Side-chain edits in a minibinder designed against a HicB family protein

The target is a predicted nuclease of the RNase H fold, HicB family, from Paraburkholderia, possibly a single domain of it: MNILTIDNHRAVVTYDPDTDMLRGEFLGLNGGADFYASDIPTLKAEGSRSLAAFLEVCKENGIDPFRHFSGRFNARINPELHARAVETAAAEGISLNQLIERAIEHEVMT

The starting design is a 67-residue minibinder: LHAPIRIRIGGMSVRFEPADDKTVRVVARVNGKTKEKKYSRARLEDARAAARAGLELIRLLEEEEEE

The two are predicted to dock like this:
Amino acid sequence: MNILTIDNHRAVVTYDPDTDMLRGEFLGLNGGADFYASDIPTLKAEGSRSLAAFLEVCKENGIDPFRHFSGRFNARINPELHARAVETAAAEGISLNQLIERAIEHEVMT
Amino acid sequence: LHAPIRIRIGGMSVRFEPADDKTVRVVARVNGKTKEKKYSRARLEDARAAARAGLELIRLLEEEEEE
Repeated sequence: MNILTIDNHRAVVTYDPDTDMLRGEFLGLNGGADFYASDIPTLKAEGSRSLAAFLEVCKENGIDPFRHFSGRFNARINPELHARAVETAAAEGISLNQLIERAIEHEVMT
Repeated sequence: LHAPIRIRIGGMSVRFEPADDKTVRVVARVNGKTKEKKYSRARLEDARAAARAGLELIRLLEEEEEE
């Protein structure tokens, strides 16, 4: 997975075989903004254009441009793993939620 | 603008794609209906101008829907 930062916003970059170009798409938007180019400097310029256009349209329509996360979600996991997580949390004296948050933080922090 | 860019918000999208050396095709879509118009590339170099072009087409589609 290739991530670029453009104007302090993160975008995922992939190769698009249909166009033989690099494709970028911003993360965390309340919608989407994608862009294409054949080289990185041009891709960053096109990404800045796409993001600016997205933000301006949001502004004109009174729409919050960013996704918001409540911290609540549902998960379905292997039942044996679920049992192990409950047991582990109890042994450590923390809630299952606290164990899960710690585990997620460990996986996503660099 | 040398390649397509697209923005999507709810049920609306706007795509900007090169048409030729001097023009860009702007395509707006609202609820399955589309409207497009060609603009000079120079007119759309500024992101605010590009957004206004897309919004112009969106507003025209919304007015047609009210009919």

Every structure and outcome here reflects how a computational model sees the interface, and none comes from an experiment.

Round 1. The edit I5M falls in the binder's first strand, where the isoleucine lies against target F35, R49 and S50. In this variant, predicted recognition of the target improves over the starting design. The methionine keeps R49 and S50 but leaves F35, while binder L1 settles against R49 and binder H2 loses a backbone hydrogen bond to target E46. A flexible, unbranched side chain may fit better beside the long stem of R49, although the contacts alone do not explain the gain. I5M is carried forward.

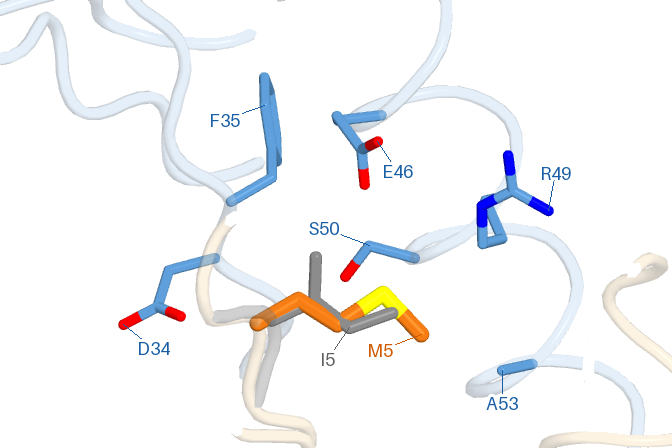
The I5M edit near target F35, R49 and S50, with the old side chain in gray, the new one in orange and target residues in blue. Dashes in these pictures mark polar contacts in a single prediction; the text goes by what most predictions agree on, which may be fewer bonds.

Round 2. L1A/I7M/E45V changes three binder residues: the terminal L1, which touches target R49; I7 in the first strand, which meets target A33, F54 and V57; and E45 in the first helix, which shares a backbone hydrogen bond with R49. The variant behaves in the model as a severely compromised binder and is dropped. A1 has no lasting contact, V45 only grazes R49, and M7 trades target A33 for A53. A looser hold on R49 or a poorer fit at position 7 could each contribute.

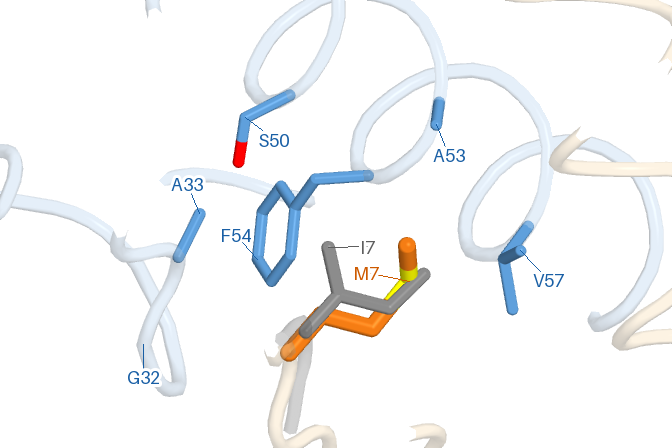
The I7M edit with target A33, A53, F54 and V57.

Round 3. In I9F/F16W/R52L, only binder I9, in the first strand, starts with steady contacts, to target F54, V57, C58 and I63. Binder F16 is in the second strand and R52 in the second helix. The computed verdict is a gain. F9 covers V57 and I63, W16 brushes target A53, and L52 stays clear of the target. An aromatic ring plausibly suits this hydrophobic patch, but it has fewer partners than the isoleucine had, and no single edit can be credited. All three join I5M in the best design so far.

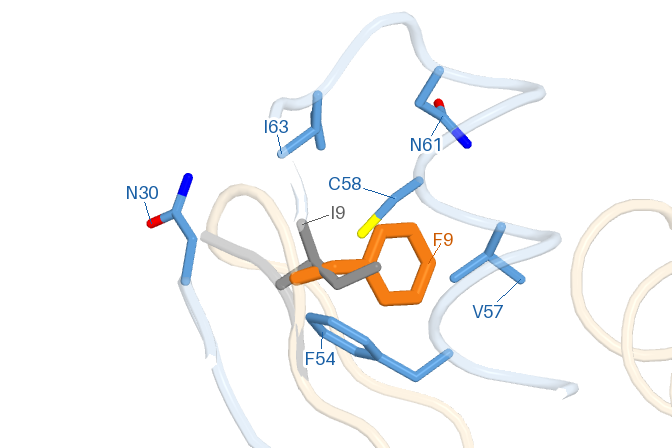
The I9F edit with target F54, V57, C58 and I63.

Round 4. A3L/F9V/V14L alters binder A3, a loop residue resting on target Y36; F9, against target V57 and I63; and V14, in the second strand without a steady partner. Predicted recognition is about equal to that of the best design so far. L3 reaches target A37 and E46 as well as Y36, V9 meets F54 and I63, and L14 skims V57. Binder R6 adds a hydrogen bond to Y36, and binder R48 pairs with target E60 while nearing the like-charged K59. Position 9 seems to accept a smaller hydrophobic residue in this company, but the edits are not kept.

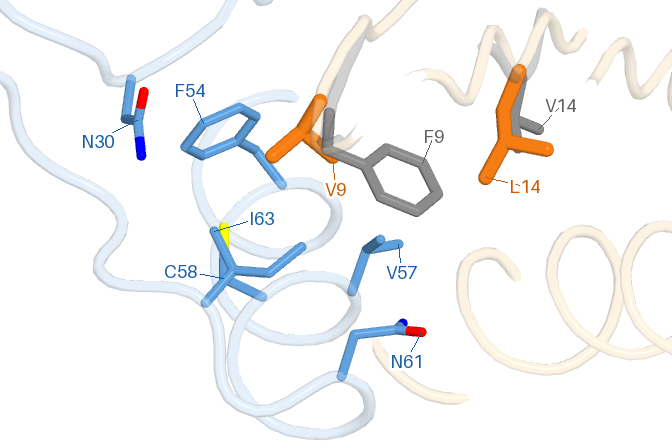
The F9V and V14L edits with target F54, V57 and I63.

Round 5. A3L/V30Y/R59A again replaces the alanine beside target Y36, along with binder V30 in the third strand and R59 in the second helix, neither in steady contact with the target. The variant is modelled as a weaker binder and is set aside. L3 makes the same contacts as in round 4, and Y30 and A59 make none. Binder P4 and F9 gain target M21 and F54, respectively, while binder R8 approaches the like-charged target R23. That repulsion, or an effect on the binder's own fold, may be responsible.

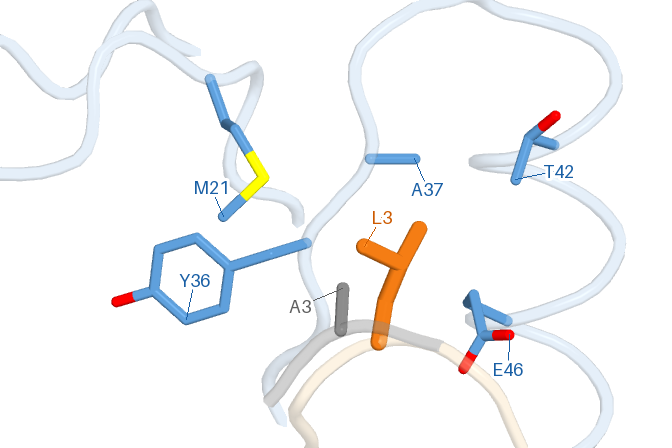
The A3L edit with target Y36, A37 and E46.

Round 6. R6K/I7L/R8S rewrites the middle of the first strand. Binder R6 and R8 form salt bridges with target D34 and E25 and backbone hydrogen bonds with D34 and G32, and I7 between them meets A33, F54 and V57. The predicted verdict is a large loss, and the edits are discarded. The backbone bonds survive, and S8 adds a hydrogen bond to G32, but both salt bridges vanish. L7 exchanges V57 for A53, binder P4 loses its backbone bond to target Y36, and binder M5 leaves target F35 and R49. The arginines probably help hold the strand along the target's edge, though this round cannot separate the edits.

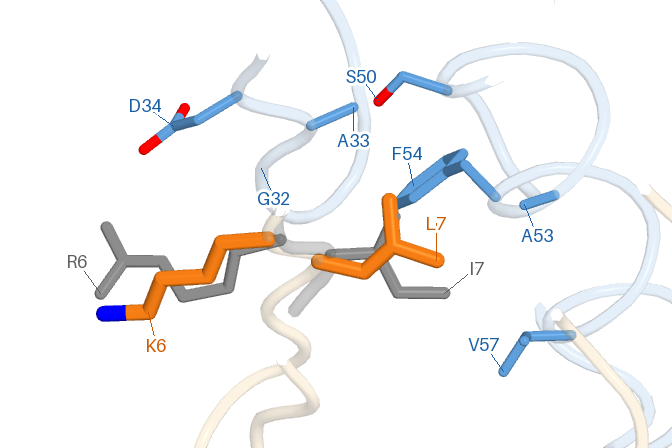
The I7L and R6K edits with target A33, D34, A53, F54 and V57.

Round 7. A50R replaces an alanine in the binder's second helix that has no steady target contact. Predicted recognition is poorer than in the best design so far, which stands. R50 only grazes target R49, and binder L1 loses its contact there, despite gains elsewhere that include a salt bridge from binder R48 to target E60. A positive charge with no acidic partner may be unwelcome so near R49.

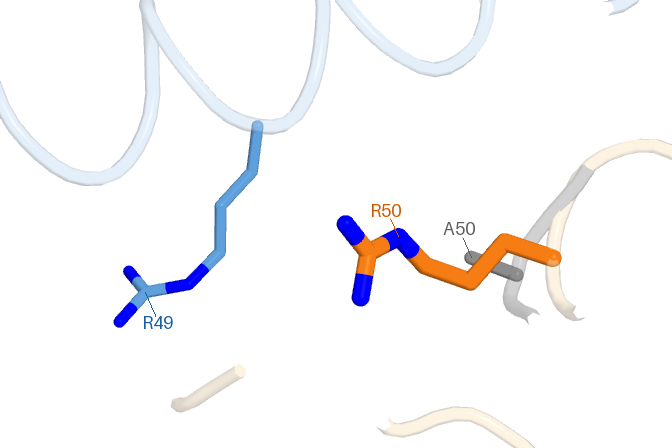
The A50R edit with target R49.

Round 8. I7S/F9H/A47Q puts polar side chains at three nonpolar binder sites: I7, against target A33, F54 and V57; F9, against V57 and I63; and A47, in the second helix against target A52. The variant is predicted to be a far weaker binder and is abandoned. The model cannot place it on the target with confidence, so no new contacts can be described. Polar groups would be costly to bury on this hydrophobic surface, which is the likely cause, but the share of each edit is unknown.

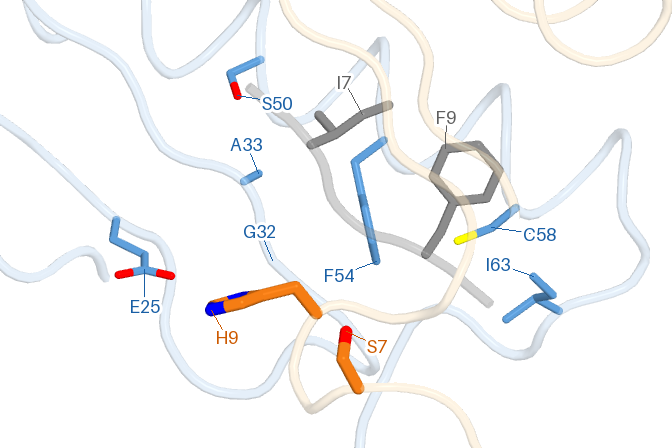
The F9H and I7S edits, with the variant laid onto the earlier design's pose, near target A33, F54 and I63.

Round 9. A19E introduces an acid in the binder's second strand, where the alanine has no lasting target contact. The computed verdict is neutral. E19 also stays away from the target, which probably explains the tolerance. Binder H2 gains a backbone hydrogen bond to target E46 and binder R48 a salt bridge to target E60, without evident benefit. The edit is not retained.

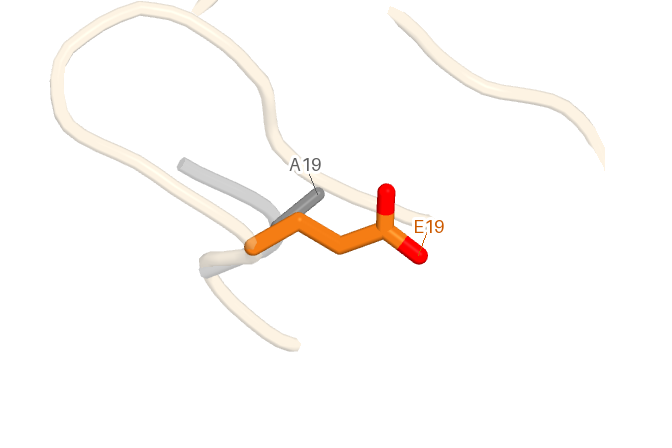
The A19E edit, with no target residue close enough to be drawn.

Round 10. M5K replaces the binder methionine that, in the best design so far, lies against target F35, R49 and S50. Modelled recognition declines, and the methionine stays. K5 touches only S50, while binder L1 leaves R49 and binder P4 loses its backbone bond to target Y36. Lysine is long and flexible like methionine, but its charged tip probably suits neither the ring of F35 nor the positive R49.

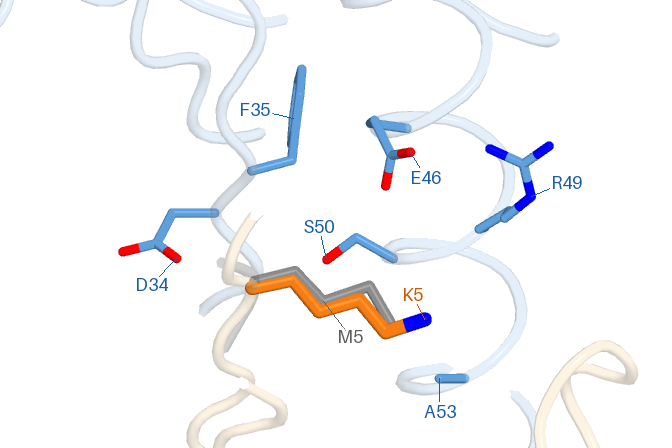
The M5K edit with target F35, R49 and S50.

Round 11. F9V/V14L/A50R combines edits from rounds 4 and 7, at binder F9, which covers target V57 and I63, and at V14 and A50, which lack steady contacts. The variant behaves in the model as a binder equivalent to the best design so far and is not adopted. V9 and L14 sit as in round 4. R50 now lies along target R49 and forms a salt bridge with target E46, while binder L1 and M5 lose R49, and M5 also loses F35. The acidic partner may offset the cost seen with A50R alone, or the other edits may compensate.

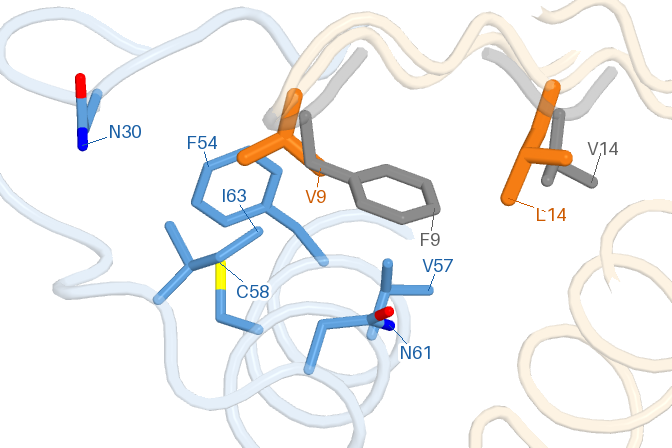
The F9V and V14L edits with target F54, V57 and I63.

Round 12. L1M/I7L/M12Q changes binder L1, against target R49; I7, against target A33, F54 and V57; and M12, a second-strand residue that just reaches target N61. The predicted verdict is neutral, so the best design so far is unchanged. M1 and Q12 have no steady contacts, and binder M5 slips off target F35 and R49, but L7 keeps all of the isoleucine's partners and adds A53. Leucine thus appears acceptable here, which points to the arginine edits as the likelier cause of the loss in round 6.

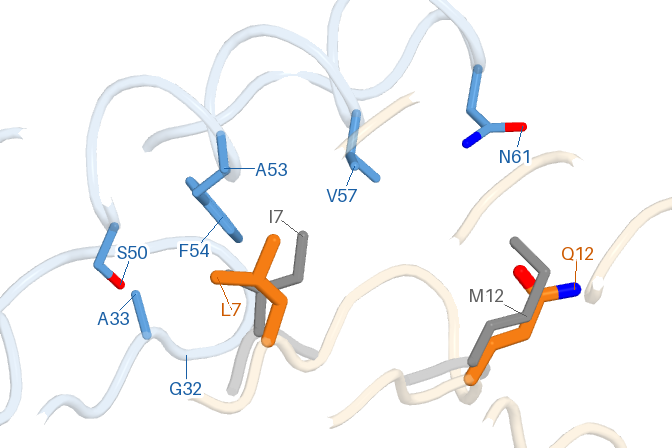
The I7L and M12Q edits with target A33, A53, F54, V57 and N61.

Round 13. L44T replaces a leucine in the binder's first helix that makes only a glancing contact with target R49. Predicted recognition matches that of the best design so far. T44 has no steady contact, and the rest of the interface is unaltered, suggesting that the leucine side chain contributes little. The edit is not carried forward.

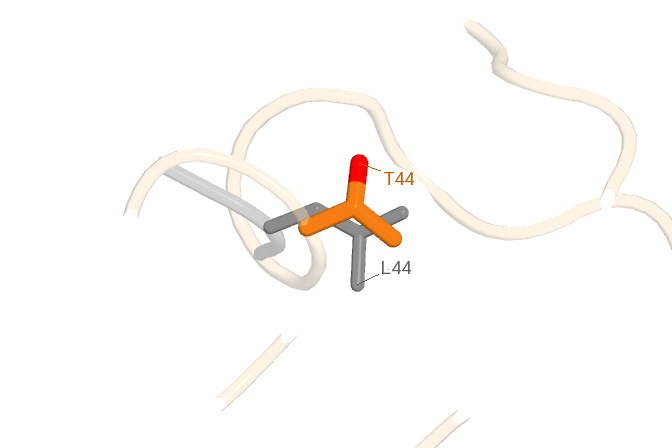
The L44T edit, with no target residue near enough to be drawn.

Round 14. L1K places a lysine at the binder's N terminus, where the leucine leans on target R49. The variant is modelled as a compromised binder and is dropped. K1 finds no steady partner, though binder L44 gains a backbone hydrogen bond to R49. Because M1 lost the same contact in round 12 without a net penalty, the extra positive charge near R49 is a likelier explanation than the missing contact alone.

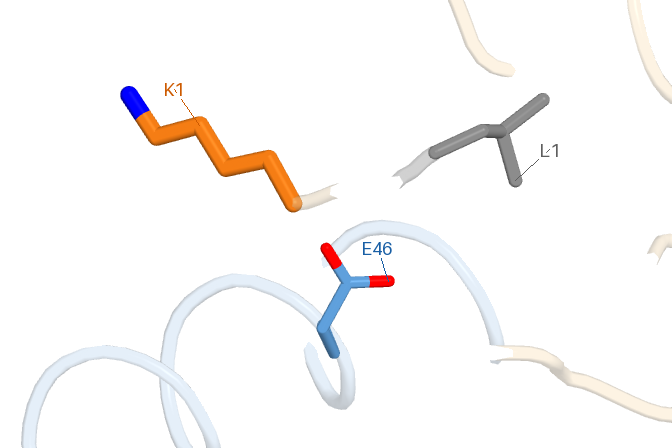
The L1K edit with target E46, the old binder laid onto the new pose.

Round 15. P4R alters the binder loop just before the first strand, where the proline rests against target Y36 and shares a backbone hydrogen bond with it. The computed verdict is a loss, and the proline stays. R4 keeps both interactions and adds another hydrogen bond to Y36, so the contacts do not explain the result. The rigid proline may hold the backbone in a shape ready for strand pairing.

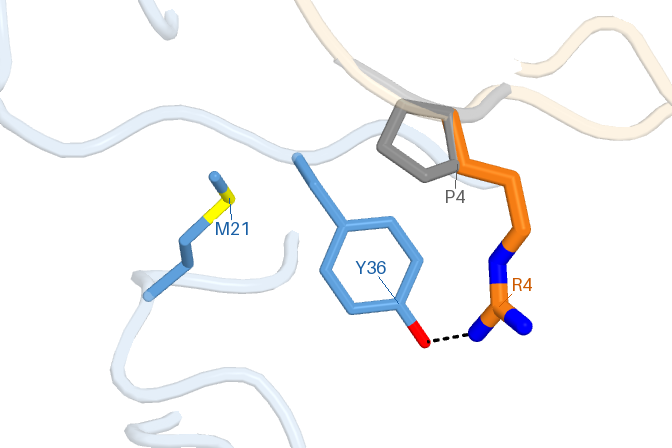
The P4R edit with target M21 and Y36.

Round 16. R8G removes the first-strand side chain that forms a salt bridge with target E25 and lies over target G32. Predicted recognition is far poorer than in the best design so far, and the edit is rejected. G8 retains only the backbone bond to G32. Farther away, binder A3 loses its contact with target Y36, P4 its backbone bond there, and L1 its contact with target R49. The lost charge pair and glycine's flexibility probably loosen the whole strand. Serine here, in round 6, likewise lacked the salt bridge and accompanied a large loss.

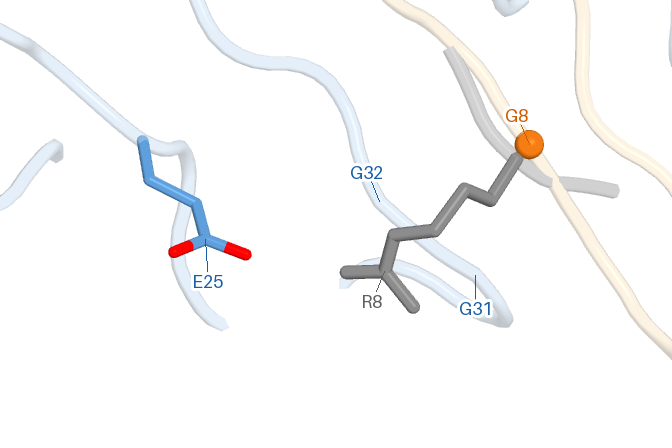
The R8G edit with target E25, G31 and G32.

The best design overall is that of round 3, carrying I5M/I9F/F16W/R52L. It has a confidently modelled interface and is predicted to bind better than the starting design.

Its sequence is: LHAPMRIRFGGMSVRWEPADDKTVRVVARVNGKTKEKKYSRARLEDARAAALAGLELIRLLEEEEEE

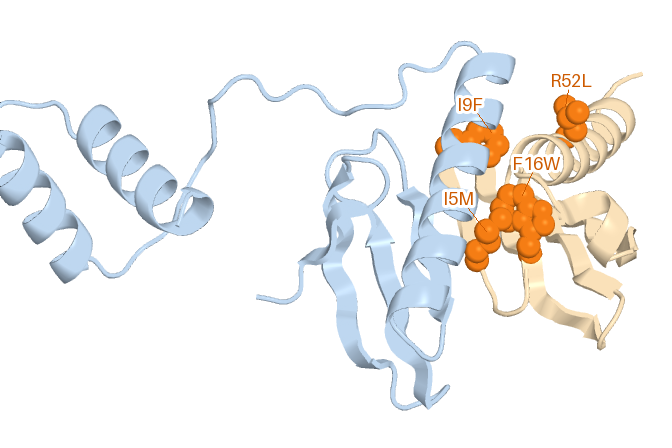
The whole final complex, with the target in pale blue, the binder in pale orange and the side chains that differ from the start as orange spheres.

For this target, the predictions favor a binder strand that pairs with the target's edge, through backbone hydrogen bonds from binder positions 4, 6 and 8 to target Y36, D34 and G32. They favor proline at 4 and arginine at 8, facing target E25. Arginine at 6, facing D34, also looks useful, though it was never edited alone. The alternating positions call for hydrophobic side chains: methionine at 5 against target F35, R49 and S50, isoleucine or leucine at 7 against A33, F54 and V57, and phenylalanine at 9 near V57 and I63, with valine tolerated alongside other edits. The binder's second helix completes the interface, with A47, A51 and L55 against target A52, E56, V57 and E60, and R48 paired with E56, although the needs of these positions are largely untested.

The predictions disfavor making positions 7, 9 and 47 polar together, stripping the arginine from position 8, and placing an unpartnered positive charge near target R49 from binder positions 1, 5 or 50. Positions 19 and 44 tolerate the edits tried, and added contacts alone are an unreliable guide to predicted binding.